The target is a nucleotidyltransferase domain-containing protein from a Patescibacteria bacterium.

Target sequence: MSEILTKNQLNKLCKKYHINVIYLFGSRAENKATSQSDYDFAVLLDEKVKEKEYGQYQINIISELLILIKTERIDLIILNNKKNPLLLKYNIIKQGKVLYEKNKDERVYLEVDILRRWFDWQYFEEMWGNIYIKQMAKGKIF

Starting minibinder: SAYERLMEIKILIALKAIEMSDDPEGMLRQYVKNAIKYDAYEYLVAFGKAMKREGASKELRRMFRNIIKEFLEKDDDEALRAALEKVDRIL

The predicted pose of the binder on its target:
């Protein structure tokens, strides 16, 4: 499988835009891509990048990736953004490919945090099923 | 998608459990608190959609919005504020 970006391209991009981790995810990472499939990237920006700057970083990084990969179809997720759906973050770290990491410990810390939040939420969601069944057993409205 | 349908089923179960409860407000508060704690903000918006689709009472809808506002007043959270804006448009 050919590399979509060289190590030199990744290093230059990540240094320029303060990127600590890049994932490739979606159909391209799962070997289900067609020639018309989007390239789905997710990046973790360094904490010195402020939340108000995420939009501009997203635009700039997409612009550079379009040039480097010579494609018209790139989506980019800024992982730092709390507005990202929890399931999306879980899928990115579970099924995505790590293309770049500045520091392995930082990537592992990120992934552990997302996994913990995901599984704690799953446990909480399952609790409602048990509550519902208990209420039905008490003869509540069905 | 299959995932979206599973999410809708889980939310419907939670909604029905809350509606049948002796303390719907307390259970709604627990739902909102944990969605914030675990960064599951998308579930707040989906819960609002489920309330509208399933015809939840106006009282229950008002409780849900007021609980979210209460948490936002205690700790200004941009993701929570965005979720409330979407919930207000739905409900």
């Amino acid at each position: 499988m050919s590399e979509i970006l060289t190590k030199n391209q990744l290093n230059k991009l990540c240094k320029k835009y303060h990127i600590n981790v890049i994932y490739l995810f979606g159909s391209r990472a799962e070997n289900k891509a067609t020639s018309q499939s989007d390239y789905d990237f997710a990046v973790l920006l360094d904490e010195k990048v402020k939340e108000k700057e995420y939009g501009q970083y997203q635009i700039n990084i997409i612009s550079e990736l379009l040039i480097l990969i010579k494609t018209e179809r790139i989506d980019l997720i800024i992982l730092n953004n709390k507005k990202n759906p929890l399931l999306l973050k879980y899928n990115i770290i579970k099924q995505g490919k790590v293309l770049y990491e500045k520091n392995k410990d930082e990537r592992v810390y990120l992934e552990v945090d997302i996994l913990r939040r995901w599984f704690d939420w799953q446990y909480f969601e399952e609790m409602w099923g048990n509550i519902y069944i208990k209420q039905m057993a008490k003869g509540k409205i069905f | 998608s299959a995932y979206e349908r599973l999410m809708e089923i889980k939310i419907l179960i939670a909604l029905k459990a809350i509606e049948m409860s002796d303390d719907p407000e307390g259970m709604l508060r627990q739902y909102v608190k944990n969605a914030i704690k675990y960064d599951a903000y998308e579930y707040l918006v989906a819960f609002g959609k489920a309330m509208k689709r399933e015809g939840a009472s106006k009282e229950l809808r008002r409780m849900f919005r007021n609980i979210i506002k209460e948490f936002l007043e205690k700790d200004d959270d941009e993701a929570l504020r965005a979720a409330l804006e979407k919930v207000d448009r739905i409900l």

Every structure and binding effect here is predicted by computer, not measured.

## Trial 1: positions 13, 14, 34 and 42

On the binder's first helix, I13 touches the target's W128 and Y132, and A14 touches W128. Farther along, N34 meets target F124, while E42 rests on P85 and L86 and hydrogen-bonds to the L86 backbone. Would I13→F, A14→V, N34→V and E42→W together mature affinity?

No, predicted affinity stays flat, and the starting design remains the current lead. F13 trades W128 for G129 and I133, V14 adds E125, V34 adds W121, and W42 keeps only P85. Gains and losses may cancel.

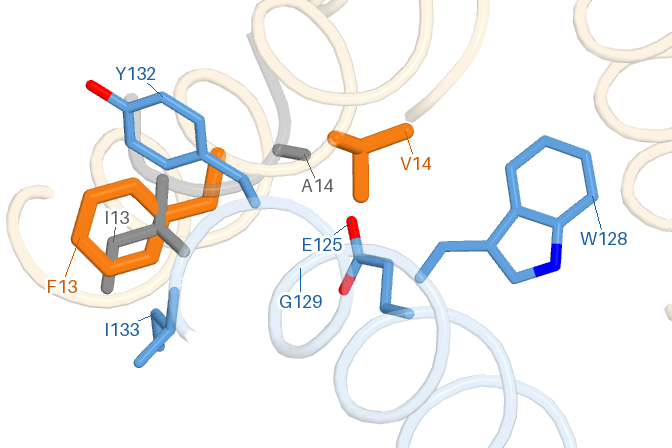
I13→F and A14→V near target E125, W128 and Y132, with old side chains gray, new ones orange and target residues blue. The close-ups each come from a single predicted structure, whose polar contacts are dashed; the description keeps to bonds found in a majority of the models.

## Trial 2: position 42

Binder E42, in helix 3, contacts target P85 and L86 and bonds to the latter's backbone. Where does E42→M land relative to the current lead?

Below it, in the prediction. M42 touches only P85. Methionine cannot replace a carboxylate as a strong hydrogen-bond acceptor, which probably explains the drop and suggests that the other edits in trial 1 offset a similar loss.

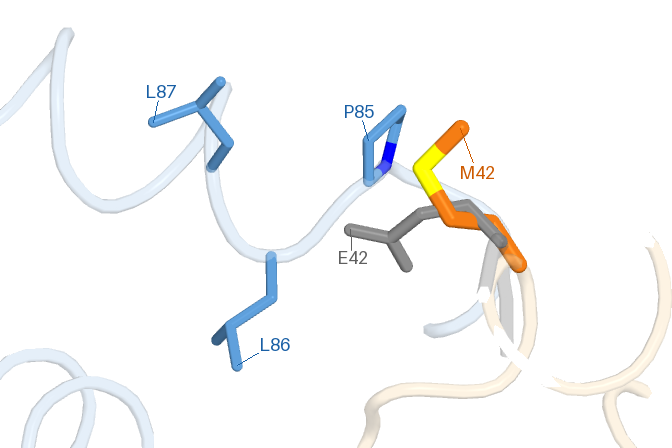
E42→M beside target P85, L86 and L87.

## Trial 3: position 17

Binder A17, in helix 1, sits against target I131 and Y132, and its backbone hydrogen-bonds to Q135. Is A17→N an upgrade?

No, it is a predicted downgrade. N17 bonds to the backbone of W128 but gives up I131 and Q135, and the binder's I13 and M20 lose contacts too. The larger polar side chain seems to disturb a close fit between helices.

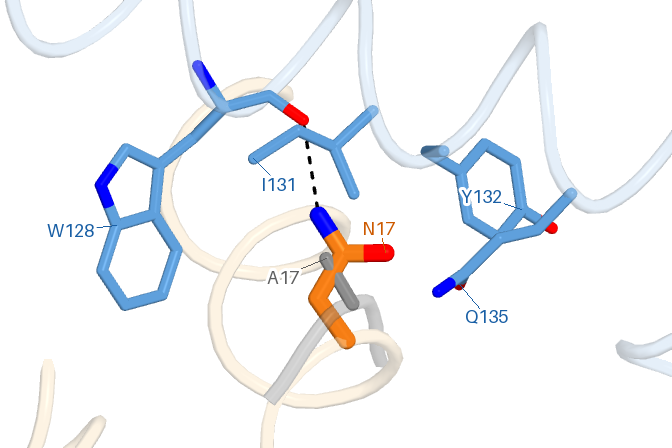
A17→N among target W128, I131, Y132 and Q135.

## Trial 4: positions 7, 20, 28 and 39

Binder M20 touches target Y132, Q135, M136 and K140, and D39, in a loop, forms a salt bridge with R117. Neither M7 nor L28 has a steady partner on the target. Are M7→E, M20→L, L28→I and D39→G together expected to enhance or reduce affinity?

They are expected to enhance it, and all four enter the current lead. L20 keeps only Y132 and Q135, G39 grazes L86 and R117, I28 stays clear, and E7 sits near the like-charged E125. These contacts do not explain the gain, and no single edit can claim it.

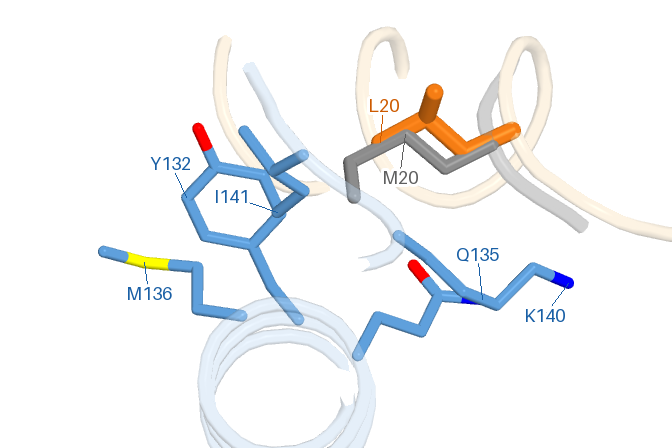
M20→L near target Y132, Q135, M136 and K140.

## Trial 5: position 39

The binder's new G39 only brushes target L86 and R117. Would G39→A count as affinity maturation?

No, it erodes predicted affinity. A39 makes the same faint contacts, so the cause may lie in the loop between helices 2 and 3. Glycine allows backbone angles that are costly for alanine and aspartate alike.

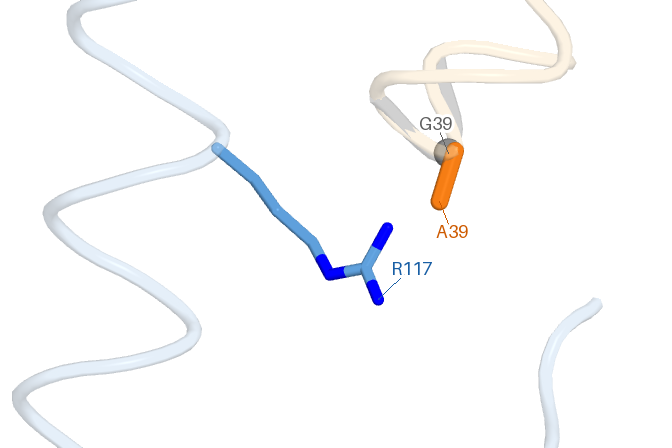
G39→A near target R117.

## Trial 6: position 30

Binder Q30, in helix 2, hardly reaches target F124. Where does Q30→W fall against the current lead?

Above it, by prediction, so W30 is carried forward. Its indole ring lies against target F124, M127, W128 and I131, while binder A17 gains contact with W128 and recovers its bond to Q135. A broad ring probably buries this hydrophobic patch far more fully than glutamine can.

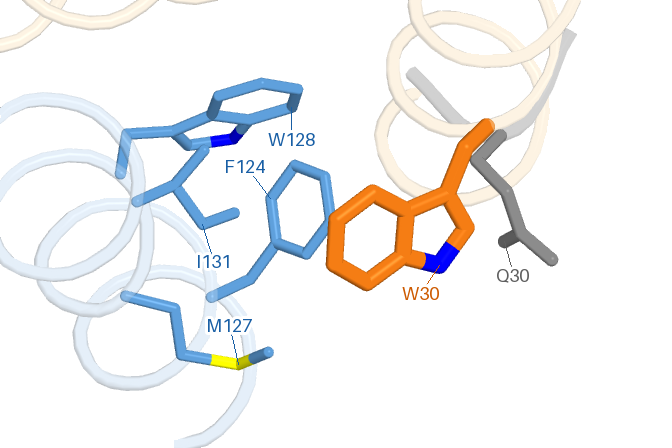
Q30→W against target F124, M127, W128 and I131.

## Trial 7: positions 43 and 82

Binder Y43, in helix 3, leans on target W121 and E125, and A82, in helix 5, touches K83. Is Y43→F with A82→D an upgrade?

No, the prediction is more of a sidegrade, and neither edit stays. F43 keeps both partners and adds W118, suggesting that the hydroxyl is dispensable. D82 touches K83 without forming a salt bridge, despite their opposite charges.

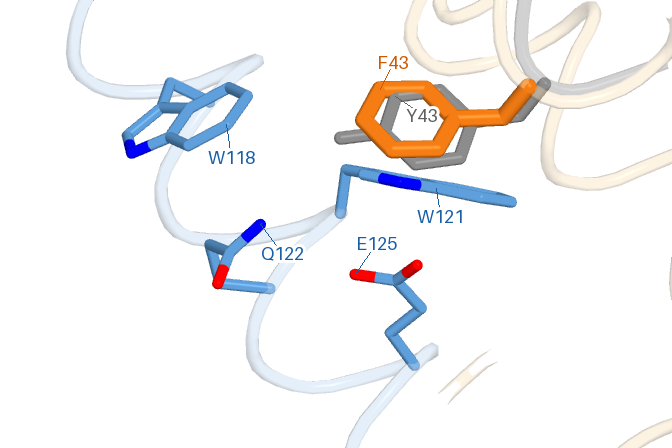
Y43→F near target W118, W121 and E125.

## Trial 8: positions 43 and 81

Binder Y43 again starts against target W121 and E125, while R81 has no lasting contact with the target. Should we expect Y43→F with R81→E to raise or lower affinity?

It is expected to do neither, so the current lead stands. F43 touches W118 and W121, and E81 finds no partner. Two level results suggest that either aromatic ring serves at position 43.

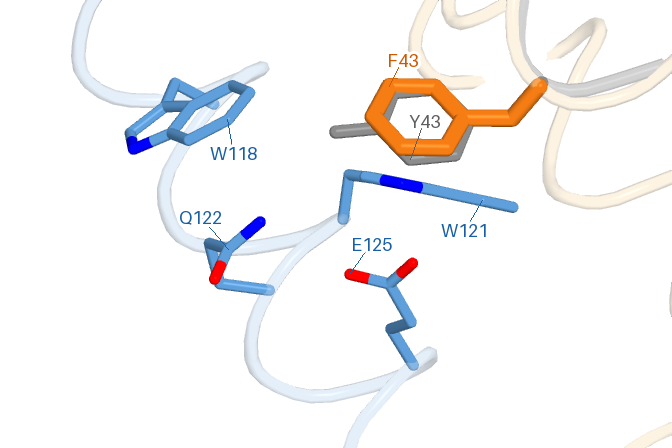
Y43→F, from the variant with R81→E, near target W118, W121 and E125.

## Trial 9: positions 3, 17, 27 and 30

Binder Y3 touches target L87 and W118. Binder A17, M27 and W30 all meet W128, with W30 also covering F124, M127 and I131. Would Y3→L, A17→F, M27→Y and W30→K mature affinity?

No, predicted affinity erodes sharply, and the binder can no longer be placed reliably. Lysine removes the ring that helped in trial 6, and two bulky aromatics may crowd W128, but the blame cannot be divided.

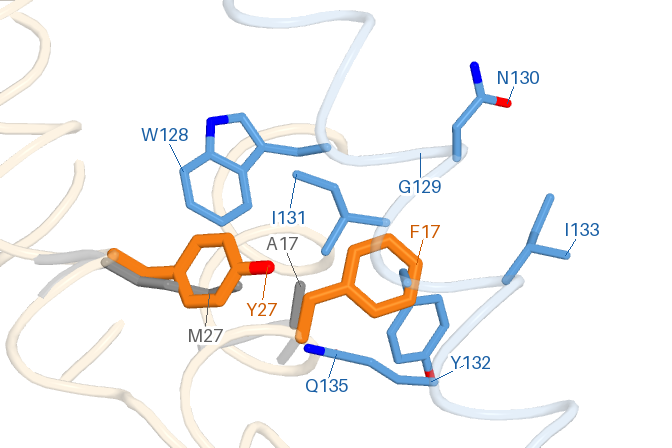
A17→F and M27→Y laid onto the earlier design's pose, near target W128, I131 and Y132.

## Trial 10: positions 7 and 35

Binder E7 lies near the target's acidic E125, and A35, in helix 2, fits against W121. Where does E7→D with A35→I land?

Far below the current lead, in the prediction, with no trustworthy bound arrangement. Branched isoleucine may not fit where alanine meets W121, and aspartate is less suited to a helix than glutamate. Either could contribute.

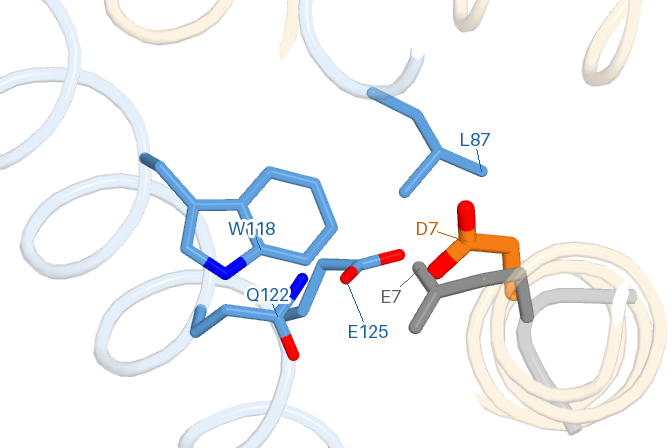
E7→D laid onto the earlier design's pose, near target Q122 and E125.

## Trial 11: positions 18 and 42

Binder I18 touches target W128, and E42 now bonds to the backbones of both L86 and L87. Is I18→Y with E42→D an upgrade?

No, it is a large predicted downgrade. Y18 loses W128, D42 keeps only P85, and the binder shifts, making new contacts with target D120, Y123 and M127. Aspartate may be too short to reach the backbone, and tyrosine too bulky, though neither is tested alone.

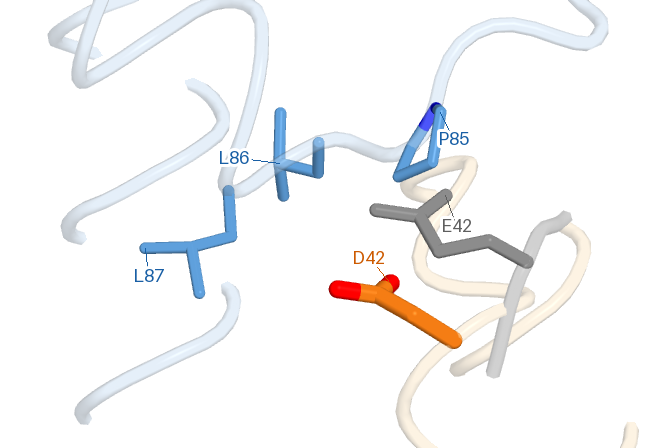
E42→D beside target P85, L86 and L87.

## Trial 12: positions 3 and 53

Binder Y3, near the start of helix 1, rests on target L87 and W118, while R53, in helix 3, makes no steady contact. Is Y3→Q with R53→K expected to strengthen or weaken binding?

It is expected to strengthen it, and both edits join the current lead. Q3 keeps only L87, and K53 stays away from the target. The tyrosine ring appears unnecessary, but the contacts leave the gain unexplained.

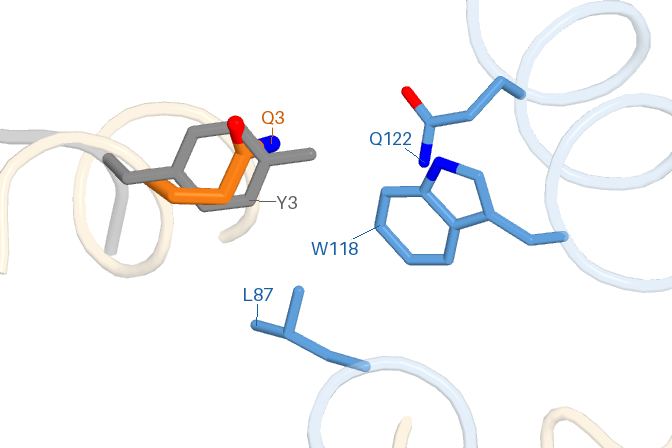
Y3→Q near target L87, W118 and Q122.

## Trial 13: positions 34 and 43

Binder N34 meets target F124, and Y43 meets W121 and E125. Would N34→G with Y43→K be an affinity-maturing change?

No, predicted affinity declines. G34 only skims W121 and F124, and K43 touches W121 without pairing with E125. Binder I13 and A17 also lose W128. Glycine may loosen helix 2, or the ring at 43 may be missed.

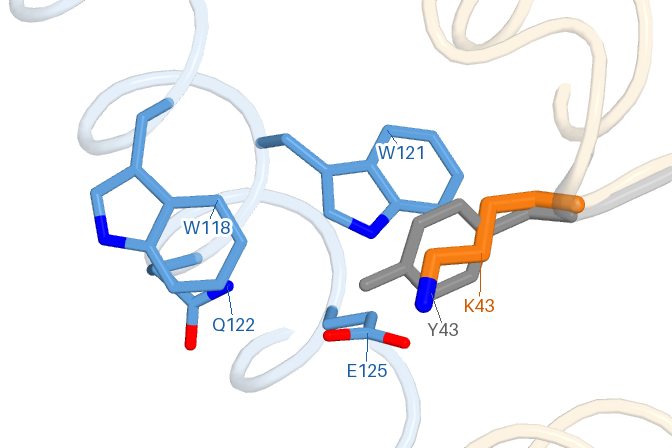
Y43→K near target W118, W121 and E125.

## Trial 14: position 37

Binder K37, late in helix 2, hydrogen-bonds through its backbone to target R117. Where does K37→L land relative to the current lead?

It is predicted to be on par, and lysine stays. L37 has only a glancing contact with R117, so that bond probably contributes little.

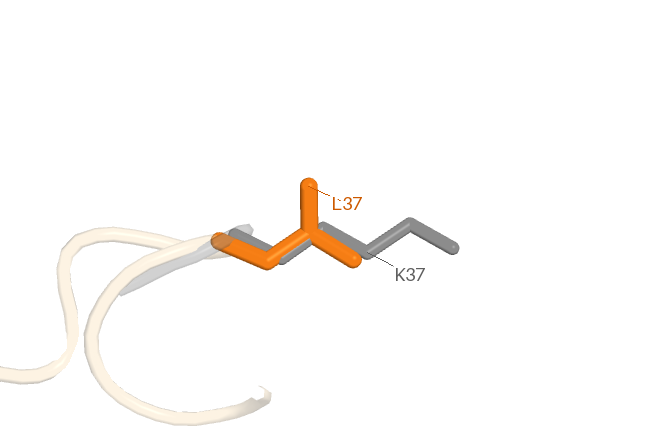
K37→L, with no target residue close enough to draw.

## Trial 15: position 17

Binder A17 nestles against target W128 and Y132, its backbone bonded to Q135. Is A17→S an upgrade?

No, it is a predicted sidegrade and is not kept. S17 retains W128 and adds a second hydrogen bond to Q135, but loses Y132. Since serine is tolerated and asparagine is not, size seems to matter more here than polarity.

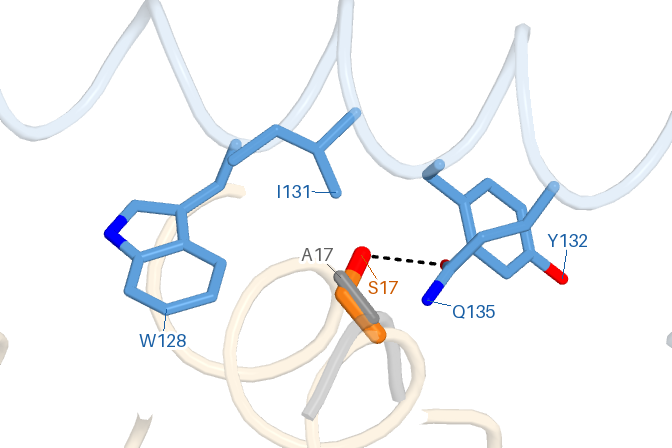
A17→S among target W128, Y132 and Q135.

## Trial 16: positions 4, 31, 40 and 42

Binder E4 grazes target L87, Y31 spans W121, F124 and W128, A40 touches W121, and E42 bonds to the backbone of L86 and L87. Are E4→D, Y31→L, A40→N and E42→R expected to enhance or reduce affinity?

They are expected to reduce it greatly, and no dependable binding position emerges. Leucine probably cannot span three aromatic rings, and arginine cannot accept glutamate's hydrogen bonds, but the four effects are inseparable.

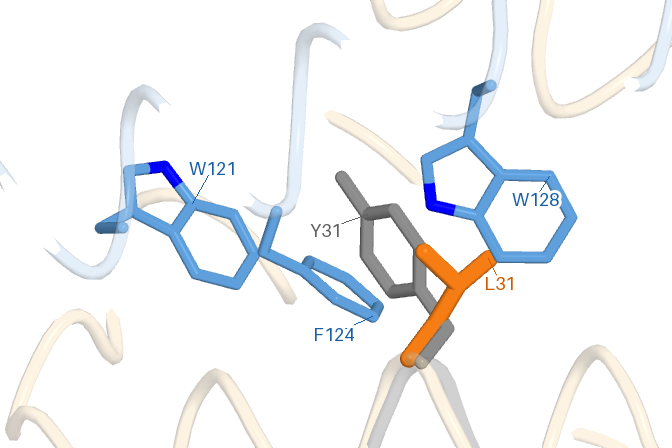
Y31→L laid onto the earlier design's pose, near target W121, F124 and W128.

## What this target wants

The best design comes from trial 12 and carries Y3→Q, M7→E, M20→L, L28→I, Q30→W, D39→G and R53→K. It is predicted to bind far better than the start, with a confidently modelled interface.

Final sequence: SAQERLEEIKILIALKAIELSDDPEGMIRWYVKNAIKYGAYEYLVAFGKAMKKEGASKELRRMFRNIIKEFLEKDDDEALRAALEKVDRIL

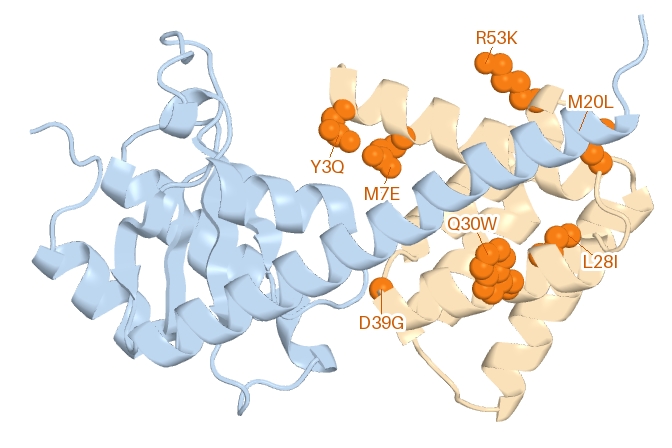
The final complex, with the target pale blue, the binder pale orange and the changed side chains as orange spheres.

The predictions favor covering the target's aromatic stretch of W121, F124, W128 and Y132. Binder W30 gives the clearest single gain, and Y31, I13, I18, Y38 and a tyrosine or phenylalanine at 43 supply more hydrophobic contact. Where the helices meet closely, the predictions favor small side chains: alanine or serine at 17 and, less certainly, alanine at 35.

They also favor glutamate at binder position 42, to reach the target's L86 and L87 backbone, and glycine at loop position 39. Binder K10 bonds to target Q122, and D77 and E78 pair with K82 and K83, though these are never varied.

The modelled results argue against adding bulk at tight sites, removing the central rings, or replacing E42. A new hydrogen bond or an extra contact does not by itself bring a predicted gain.